The target is the epoxide hydrolase EphG from Mycobacteriaceae.

Target sequence: MTYSTLELAALTPAQTVTRFLEAAQNGDTDFAESVLDENLVYQNVGLPTIHGRRAALKVFEPLKRPGFGFEVQIHRTTTNGNTVMNERHDAIVLGPLRLQFWVCGVFEVSDRGTITLWRDYFDMFDMFKATLRGLIAIPLPALRPSF

Starting antibody Fv, with the heavy and light chains each numbered sequentially: VH: EVQLVESGGGLVQPGGSLRLSCAASGFTLSKDVMNWVRQAPGKGLEWVGEIDEHHSKLTTHYAESVKGRFTISRDDSKNSLYLQMNSLKTEDTAVYYCARNKAEQKSDDDTPLPSDPWGQGTTVTVSS VL: DIVMTQTPLSLSVTPGQPASISCKSSQSVLSELGVTLLNWVLQKPGQSPQRLIYEGSRRDSGVPDRFSGSGSGTDFTLKISRVEAEDVGVYYCMQEYNGRTFGQGTKLEIK

Here is the predicted structure of the unmutated complex.
Amino acid sequence: MTYSTLELAALTPAQTVTRFLEAAQNGDTDFAESVLDENLVYQNVGLPTIHGRRAALKVFEPLKRPGFGFEVQIHRTTTNGNTVMNERHDAIVLGPLRLQFWVCGVFEVSDRGTITLWRDYFDMFDMFKATLRGLIAIPLPALRPSF
Amino acid sequence: EVQLVESGGGLVQPGGSLRLSCAASGFTLSKDVMNWVRQAPGKGLEWVGEIDEHHSKLTTHYAESVKGRFTISRDDSKNSLYLQMNSLKTEDTAVYYCARNKAEQKSDDDTPLPSDPWGQGTTVTVSS
Amino acid sequence: DIVMTQTPLSLSVTPGQPASISCKSSQSVLSELGVTLLNWVLQKPGQSPQRLIYEGSRRDSGVPDRFSGSGSGTDFTLKISRVEAEDVGVYYCMQEYNGRTFGQGTKLEIK
């Protein structure tokens, strides 16, 4: 299913970003593909930049497997013009492994309602702790993180 | 100032062909959804079709009454929209308007959108 | 095709009095994103059409606040709180959910 240009542009920048993250969580690839700009710049700070919508979507493709997933809990969102920033927790679910960590994101949204920049900041020490907790929680389910 | 000017209307026999043009000024036509709308004498408005660029591809959609007979195209170098009308019927007699439907991100402060321009129309008469 | 049905088709109003126009669609014009893809268009005598209302209820820039749109899904209403002489013309509802279709039009006249 493809969303029309008029429909996408009717969202505010904050709505566009929030609905994109919800679509990623819910596996709504039709919306995600419609709202990501063809020339998207996707950055996870500290890692190489990913260029293009198609390449960015490939990063998430493995998470569509049964028992795998992406979850998000947005704590706050603010905007300045076409720039959206949010503070959130992300969780990467890989079957019994749940990696839950802090993220601060910066997004740019075009006049046509597409995301042209998606830059996530996260702390490497927090990621290390999240990985350790995720691994320990595999045999010890009571330690599994949750929202 | 944003303007749309239609041209190319005239008298044509049933089964004939005609090409309408719409010259845009004051904006870049390729950034917006563009439409053709017609109005038969004494009748209401009827949508003919649209053209938009989506994922670097031109897409067109047409009303069932004209599908297969009419083709919408554009020439970005001339900032112009075209309607190629083939196999014309007497029921195609109308004033033809081009219209912009500007795609613009809604702001957080609910600022109203500007009114989209319509052209003044060009008359097509299909008669024996 | 989505059929748009307007009532009434003709309306004669004393200046300063309210007017109301109904539009019903054969199917919902609410998108999956929650956007109501319904517009109101006015064609004044001898002029090209102009949009007044988009997204069911939002006025275009420069449209007087005496015009208001309401409704949801399949049932929509355009209201003019105080009709003025300049409001004369034909009013159309138009969906843009799947292609575009116009209602039959409602001719507004001053009594």

All structures here are predicted, and every binding outcome is computed from them rather than measured.

## Round 1: heavy Ala103

The edit p.Ala103Val in heavy CDR3 greatly increases predicted affinity over the starting design. Alanine only grazes target Thr5, Leu6, Ala9, Asp111 and Arg112, whereas valine rests against Thr5 and Arg112. Its branched, nonpolar side chain probably fills space that alanine leaves open. Heavy Lys106 loses a hydrogen bond to the backbone of target Ala10, but the variant becomes the running best.

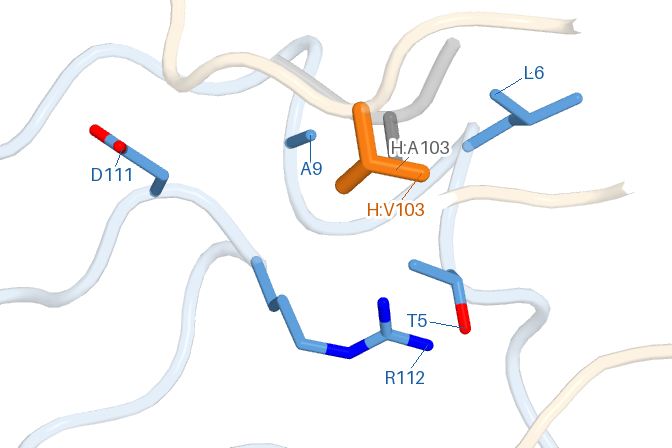
Heavy p.Ala103Val, with the old side chain in gray, the new one in orange and target Thr5, Leu6, Ala9, Asp111 and Arg112 in blue. Only one of the repeated predictions is pictured each time, with dashes for its possible hydrogen bonds; the text goes by what most predictions agree on, which may be fewer bonds.

## Round 2: heavy His54

With p.His54Pro in heavy CDR2, predicted affinity decreases sharply, and the running best stands. Histidine lightly brushes target Thr2, Tyr3 and Thr5. The proline variant cannot be placed reliably on the target, so its contacts are unknown. Proline restricts the backbone and lacks an amide hydrogen, which may distort the loop.

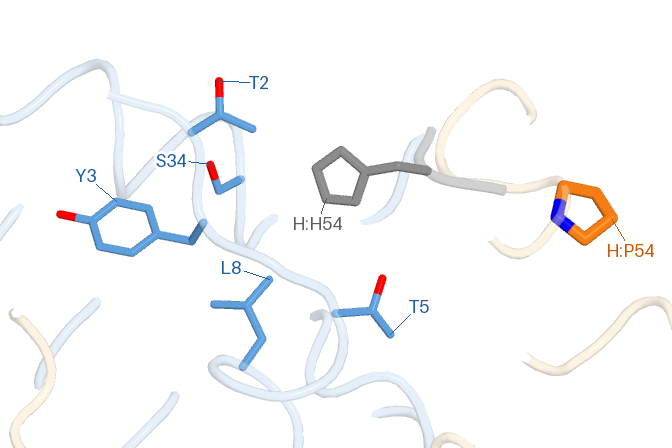
Heavy p.His54Pro laid onto the earlier design's pose, near target Thr2, Tyr3, Thr5, Leu8 and Ser34.

## Round 3: heavy His55

Predicted affinity increases with p.His55Asn in heavy CDR2, and the edit is carried forward. Histidine hydrogen-bonds to target Arg53 and the Glu33 backbone while lying against Ser34 and Arg53. Asparagine keeps the Arg53 interactions, but instead bonds to the backbone of target Leu36 and Glu38 and sits against Asp37. Its compact amide, both donor and acceptor, appears well matched to this target loop. Nearby, heavy His54 gains a hydrogen bond to the target Ser34 backbone, and heavy Val33 meets target Thr5.

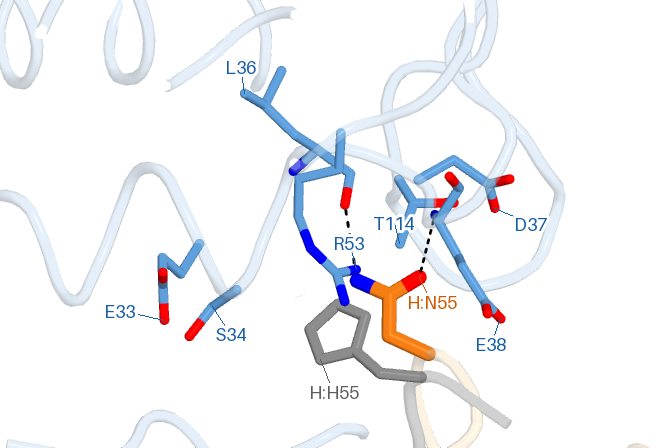
Heavy p.His55Asn with target Glu33, Ser34, Leu36, Asp37, Glu38 and Arg53.

## Round 4: heavy Asp32

In heavy CDR1, p.Asp32Ile causes a large decrease in predicted affinity and is dropped. Both residues make only marginal contact with target Arg112, but heavy Val103 loses its packing against that arginine. Aspartate may support the local loop arrangement or offer a favorable charge nearby, although the contacts alone do not explain so large an effect.

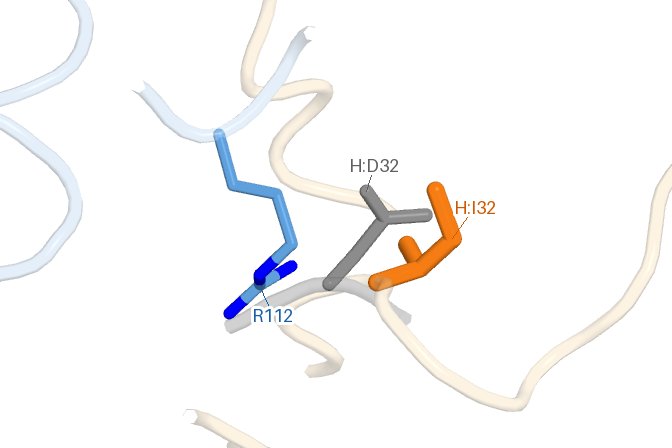
Heavy p.Asp32Ile beside target Arg112.

## Round 5: heavy His54

The heavy CDR2 edit p.His54Thr decreases predicted affinity, so histidine stays. Threonine trades the hydrogen bond to the target Ser34 backbone for one to Thr5. Heavy Asn55 loses its hold on target Leu36 and Asp37, and heavy Val33 no longer packs against target Thr5. Together with the proline result, this suggests that histidine helps position the loop for its neighbors.

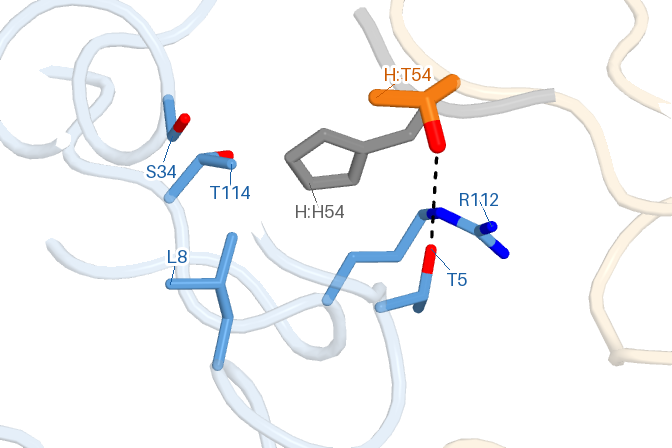
Heavy p.His54Thr with target Thr5, Leu8, Ser34, Arg112 and Thr114.

## Round 6: heavy Val103

Introducing p.Val103Glu into heavy CDR3 decreases predicted affinity steeply, and valine is retained. Glutamate lies against target Thr5 and Leu6, giving up the packing on Arg112 without forming a salt bridge to it. Heavy Val33 also loses target Thr5. New hydrogen bonds from the backbones of light Glu32 and Leu33 to target Glu7 do not compensate. The site seems to favor a compact nonpolar group, perhaps because enclosing an unpaired charge is costly.

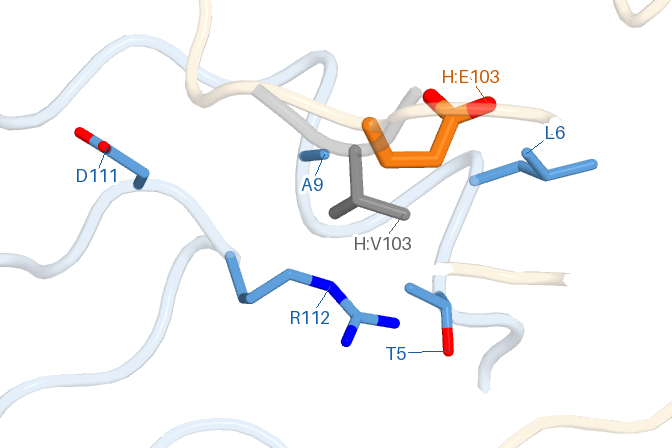
Heavy p.Val103Glu among target Thr5, Leu6, Ala9, Asp111 and Arg112.

## Round 7: heavy Lys106

The edit p.Lys106Arg in heavy CDR3 increases predicted affinity and joins the running best. Both residues form a backbone-to-backbone hydrogen bond with target Ala9 and lie along Ala10 and Thr12. The unchanged contacts do not explain the gain, though the broader guanidinium group may cover this surface better while keeping the positive charge.

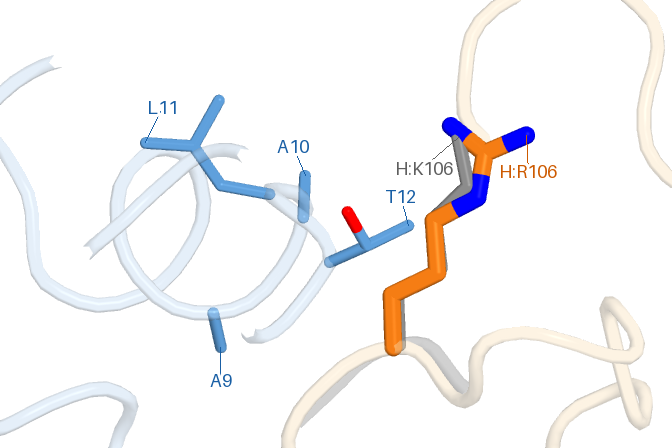
Heavy p.Lys106Arg alongside target Ala9, Ala10, Leu11 and Thr12.

## Round 8: heavy Asn101

Predicted affinity is essentially unchanged by p.Asn101Glu in heavy CDR3, which is not kept. Asparagine skims target Leu6 in the running best, and glutamate packs against it. Any benefit from closer contact may be offset by placing a charge beside a nonpolar side chain.

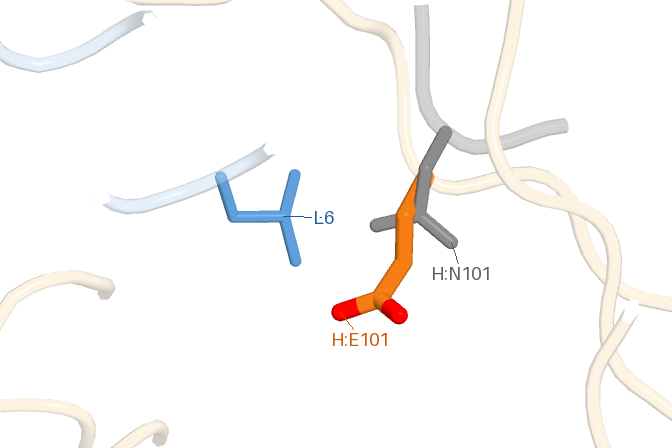
Heavy p.Asn101Glu next to target Leu6.

## Round 9: light Leu37

In light CDR1, p.Leu37Ile decreases predicted affinity and is set aside. Leucine makes glancing contact with target Ser4, while isoleucine has no consistent target contact. Packing is also lost between light Leu33 and target Arg19, and between light Val35 and target Glu7. Moving the side-chain branch closer to the backbone may shift these neighbors.

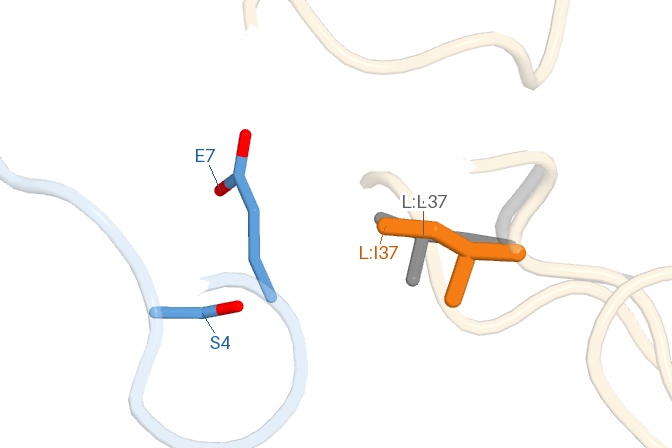
Light p.Leu37Ile near target Ser4 and Glu7.

## Round 10: light Glu96

The light CDR3 edit p.Glu96Met leaves predicted affinity about level, and the running best keeps glutamate. Either side chain rests on target Leu6, suggesting that reach matters more here than charge. Heavy Val33 shifts from target Thr5 to Leu6, and light Leu33 loses its packing against target Leu8.

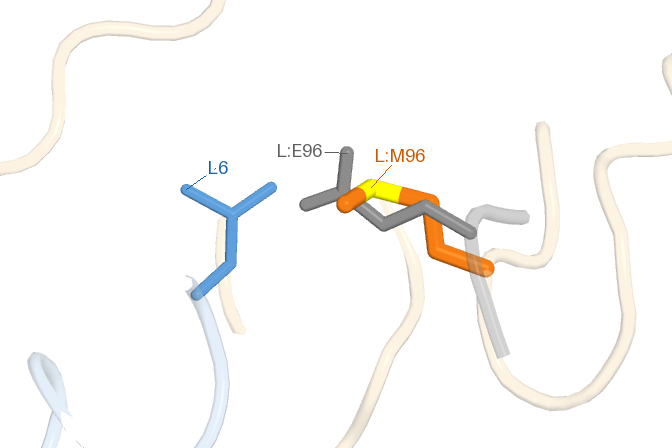
Light p.Glu96Met beside target Leu6.

## Round 11: heavy Ser107

After p.Ser107Gly in heavy CDR3, predicted affinity decreases, so serine remains. Both residues have only faint contact with target Thr12, and the contacts offer no explanation. Glycine may loosen the loop that presents heavy Gln105, Arg106 and Asp108 to the target.

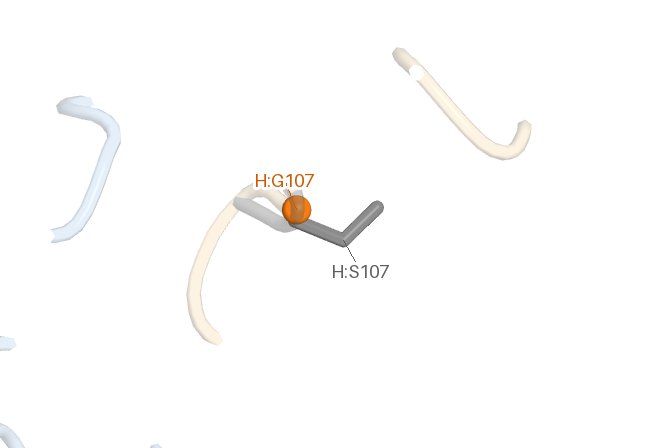
Heavy p.Ser107Gly, with no target residue close enough to be drawn.

## Round 12: heavy Asp52

Lengthening an acidic side chain in heavy CDR2 with p.Asp52Glu decreases predicted affinity, and the edit is discarded. Glutamate preserves the hydrogen bond to target Thr5 but loses aspartate's salt bridge to Arg112. Heavy Gln105 also loses hydrogen bonds to the backbone of target Thr12 and Gly113, while heavy Val33 moves from target Thr5 to Leu6. Since the charge is the same, the extra methylene probably misplaces the carboxylate.

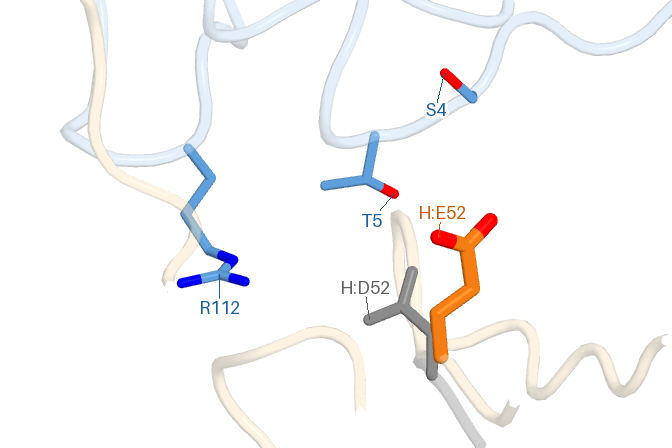
Heavy p.Asp52Glu with target Ser4, Thr5 and Arg112.

## Round 13: light Leu33

With p.Leu33Tyr in light CDR1, predicted affinity decreases greatly, leaving the running best as it is. Leucine nestles among target Tyr3, Glu7, Leu8, Leu11, Arg19 and Phe31, and its backbone hydrogen-bonds to Arg19. Tyrosine keeps that bond and adds others to target Tyr3 and Asp28, but no longer packs against Glu7, Leu8 or Leu11. The larger, polar-tipped ring probably fits this partly hydrophobic pocket poorly. Elsewhere, light Val35 loses target Glu7, heavy His54 gains a hydrogen bond to target Thr5, and heavy Val33 exchanges target Thr5 for Leu6.

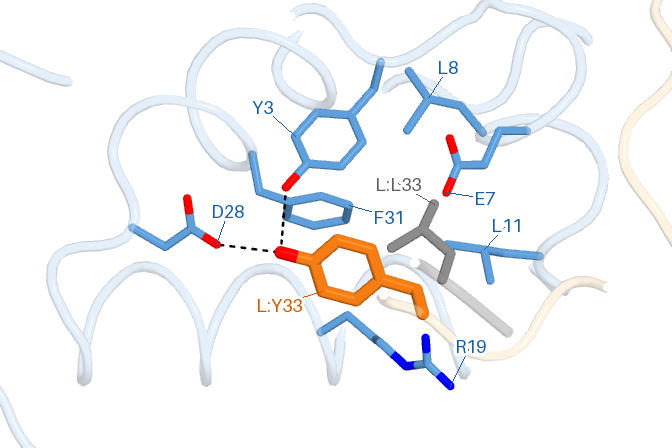
Light p.Leu33Tyr among target Tyr3, Glu7, Leu8, Leu11, Arg19, Asp28 and Phe31.

## Round 14: heavy Asn55

The edit p.Asn55Arg in heavy CDR2 decreases predicted affinity and is not adopted. Arginine forms a salt bridge with target Glu33, but gives up the bonds to the Leu36 and Glu38 backbone and the packing on Asp37 and Arg53. It also brings its positive charge close to that of Arg53. Heavy His54 and Gln105 lose their bonds to target Ser34 and Thr12, respectively, and heavy Val33 shifts from target Thr5 to Leu6. As with histidine, a larger side chain seems less suited to this loop than the short amide.

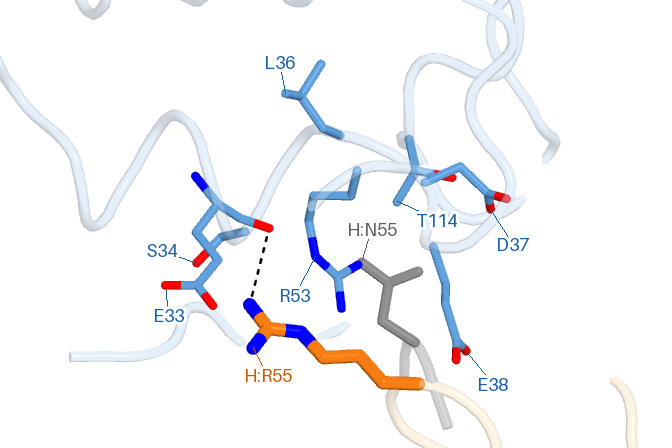
Heavy p.Asn55Arg with target Glu33, Ser34, Leu36, Asp37, Glu38 and Arg53.

## What the predictions favor

The best design overall carries heavy p.Ala103Val, p.His55Asn and p.Lys106Arg. Its predicted affinity is far above that of the start, and its interface is modelled with moderate confidence.

Final sequence: VH: EVQLVESGGGLVQPGGSLRLSCAASGFTLSKDVMNWVRQAPGKGLEWVGEIDEHNSKLTTHYAESVKGRFTISRDDSKNSLYLQMNSLKTEDTAVYYCARNKVEQRSDDDTPLPSDPWGQGTTVTVSS VL: DIVMTQTPLSLSVTPGQPASISCKSSQSVLSELGVTLLNWVLQKPGQSPQRLIYEGSRRDSGVPDRFSGSGSGTDFTLKISRVEAEDVGVYYCMQEYNGRTFGQGTKLEIK

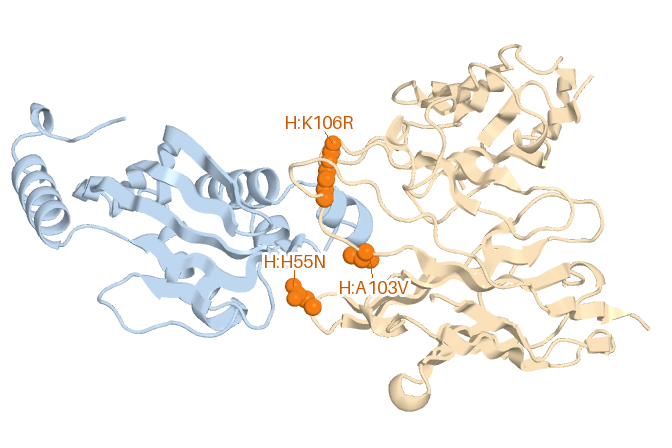
The whole final complex, with the target in pale blue, the binder in pale orange and the side chains that differ from the start as orange spheres.

The predictions favor a binder that surrounds the target's N-terminal helix and engages the loops around Glu38 and Arg112. Target Thr5 and Arg112 are best served by a compact nonpolar valine at heavy 103 and a short acidic aspartate at heavy 52. A small neutral amide at heavy 55 bonds to the target backbone, with histidine preferred beside it at heavy 54. Arginine is favored over lysine at heavy 106, and an aliphatic leucine at light 33 suits the pocket lined by target Leu8, Leu11 and Phe31. Heavy Gln105 and Asp108 and light Ser31 supply further hydrogen bonds, though no edit tests them. Heavy 101 and light 96, both near target Leu6, tolerate the replacements tried.

The predictions disfavor glutamate at heavy 103 or 52, arginine at heavy 55, proline or threonine at heavy 54, and tyrosine at light 33. Across these variants, a new hydrogen bond or salt bridge does not make up for a disrupted fit. Heavy Asp32, heavy Ser107 and light Leu37 are also best preserved despite their scant target contact, probably because they support the loops that carry the interface.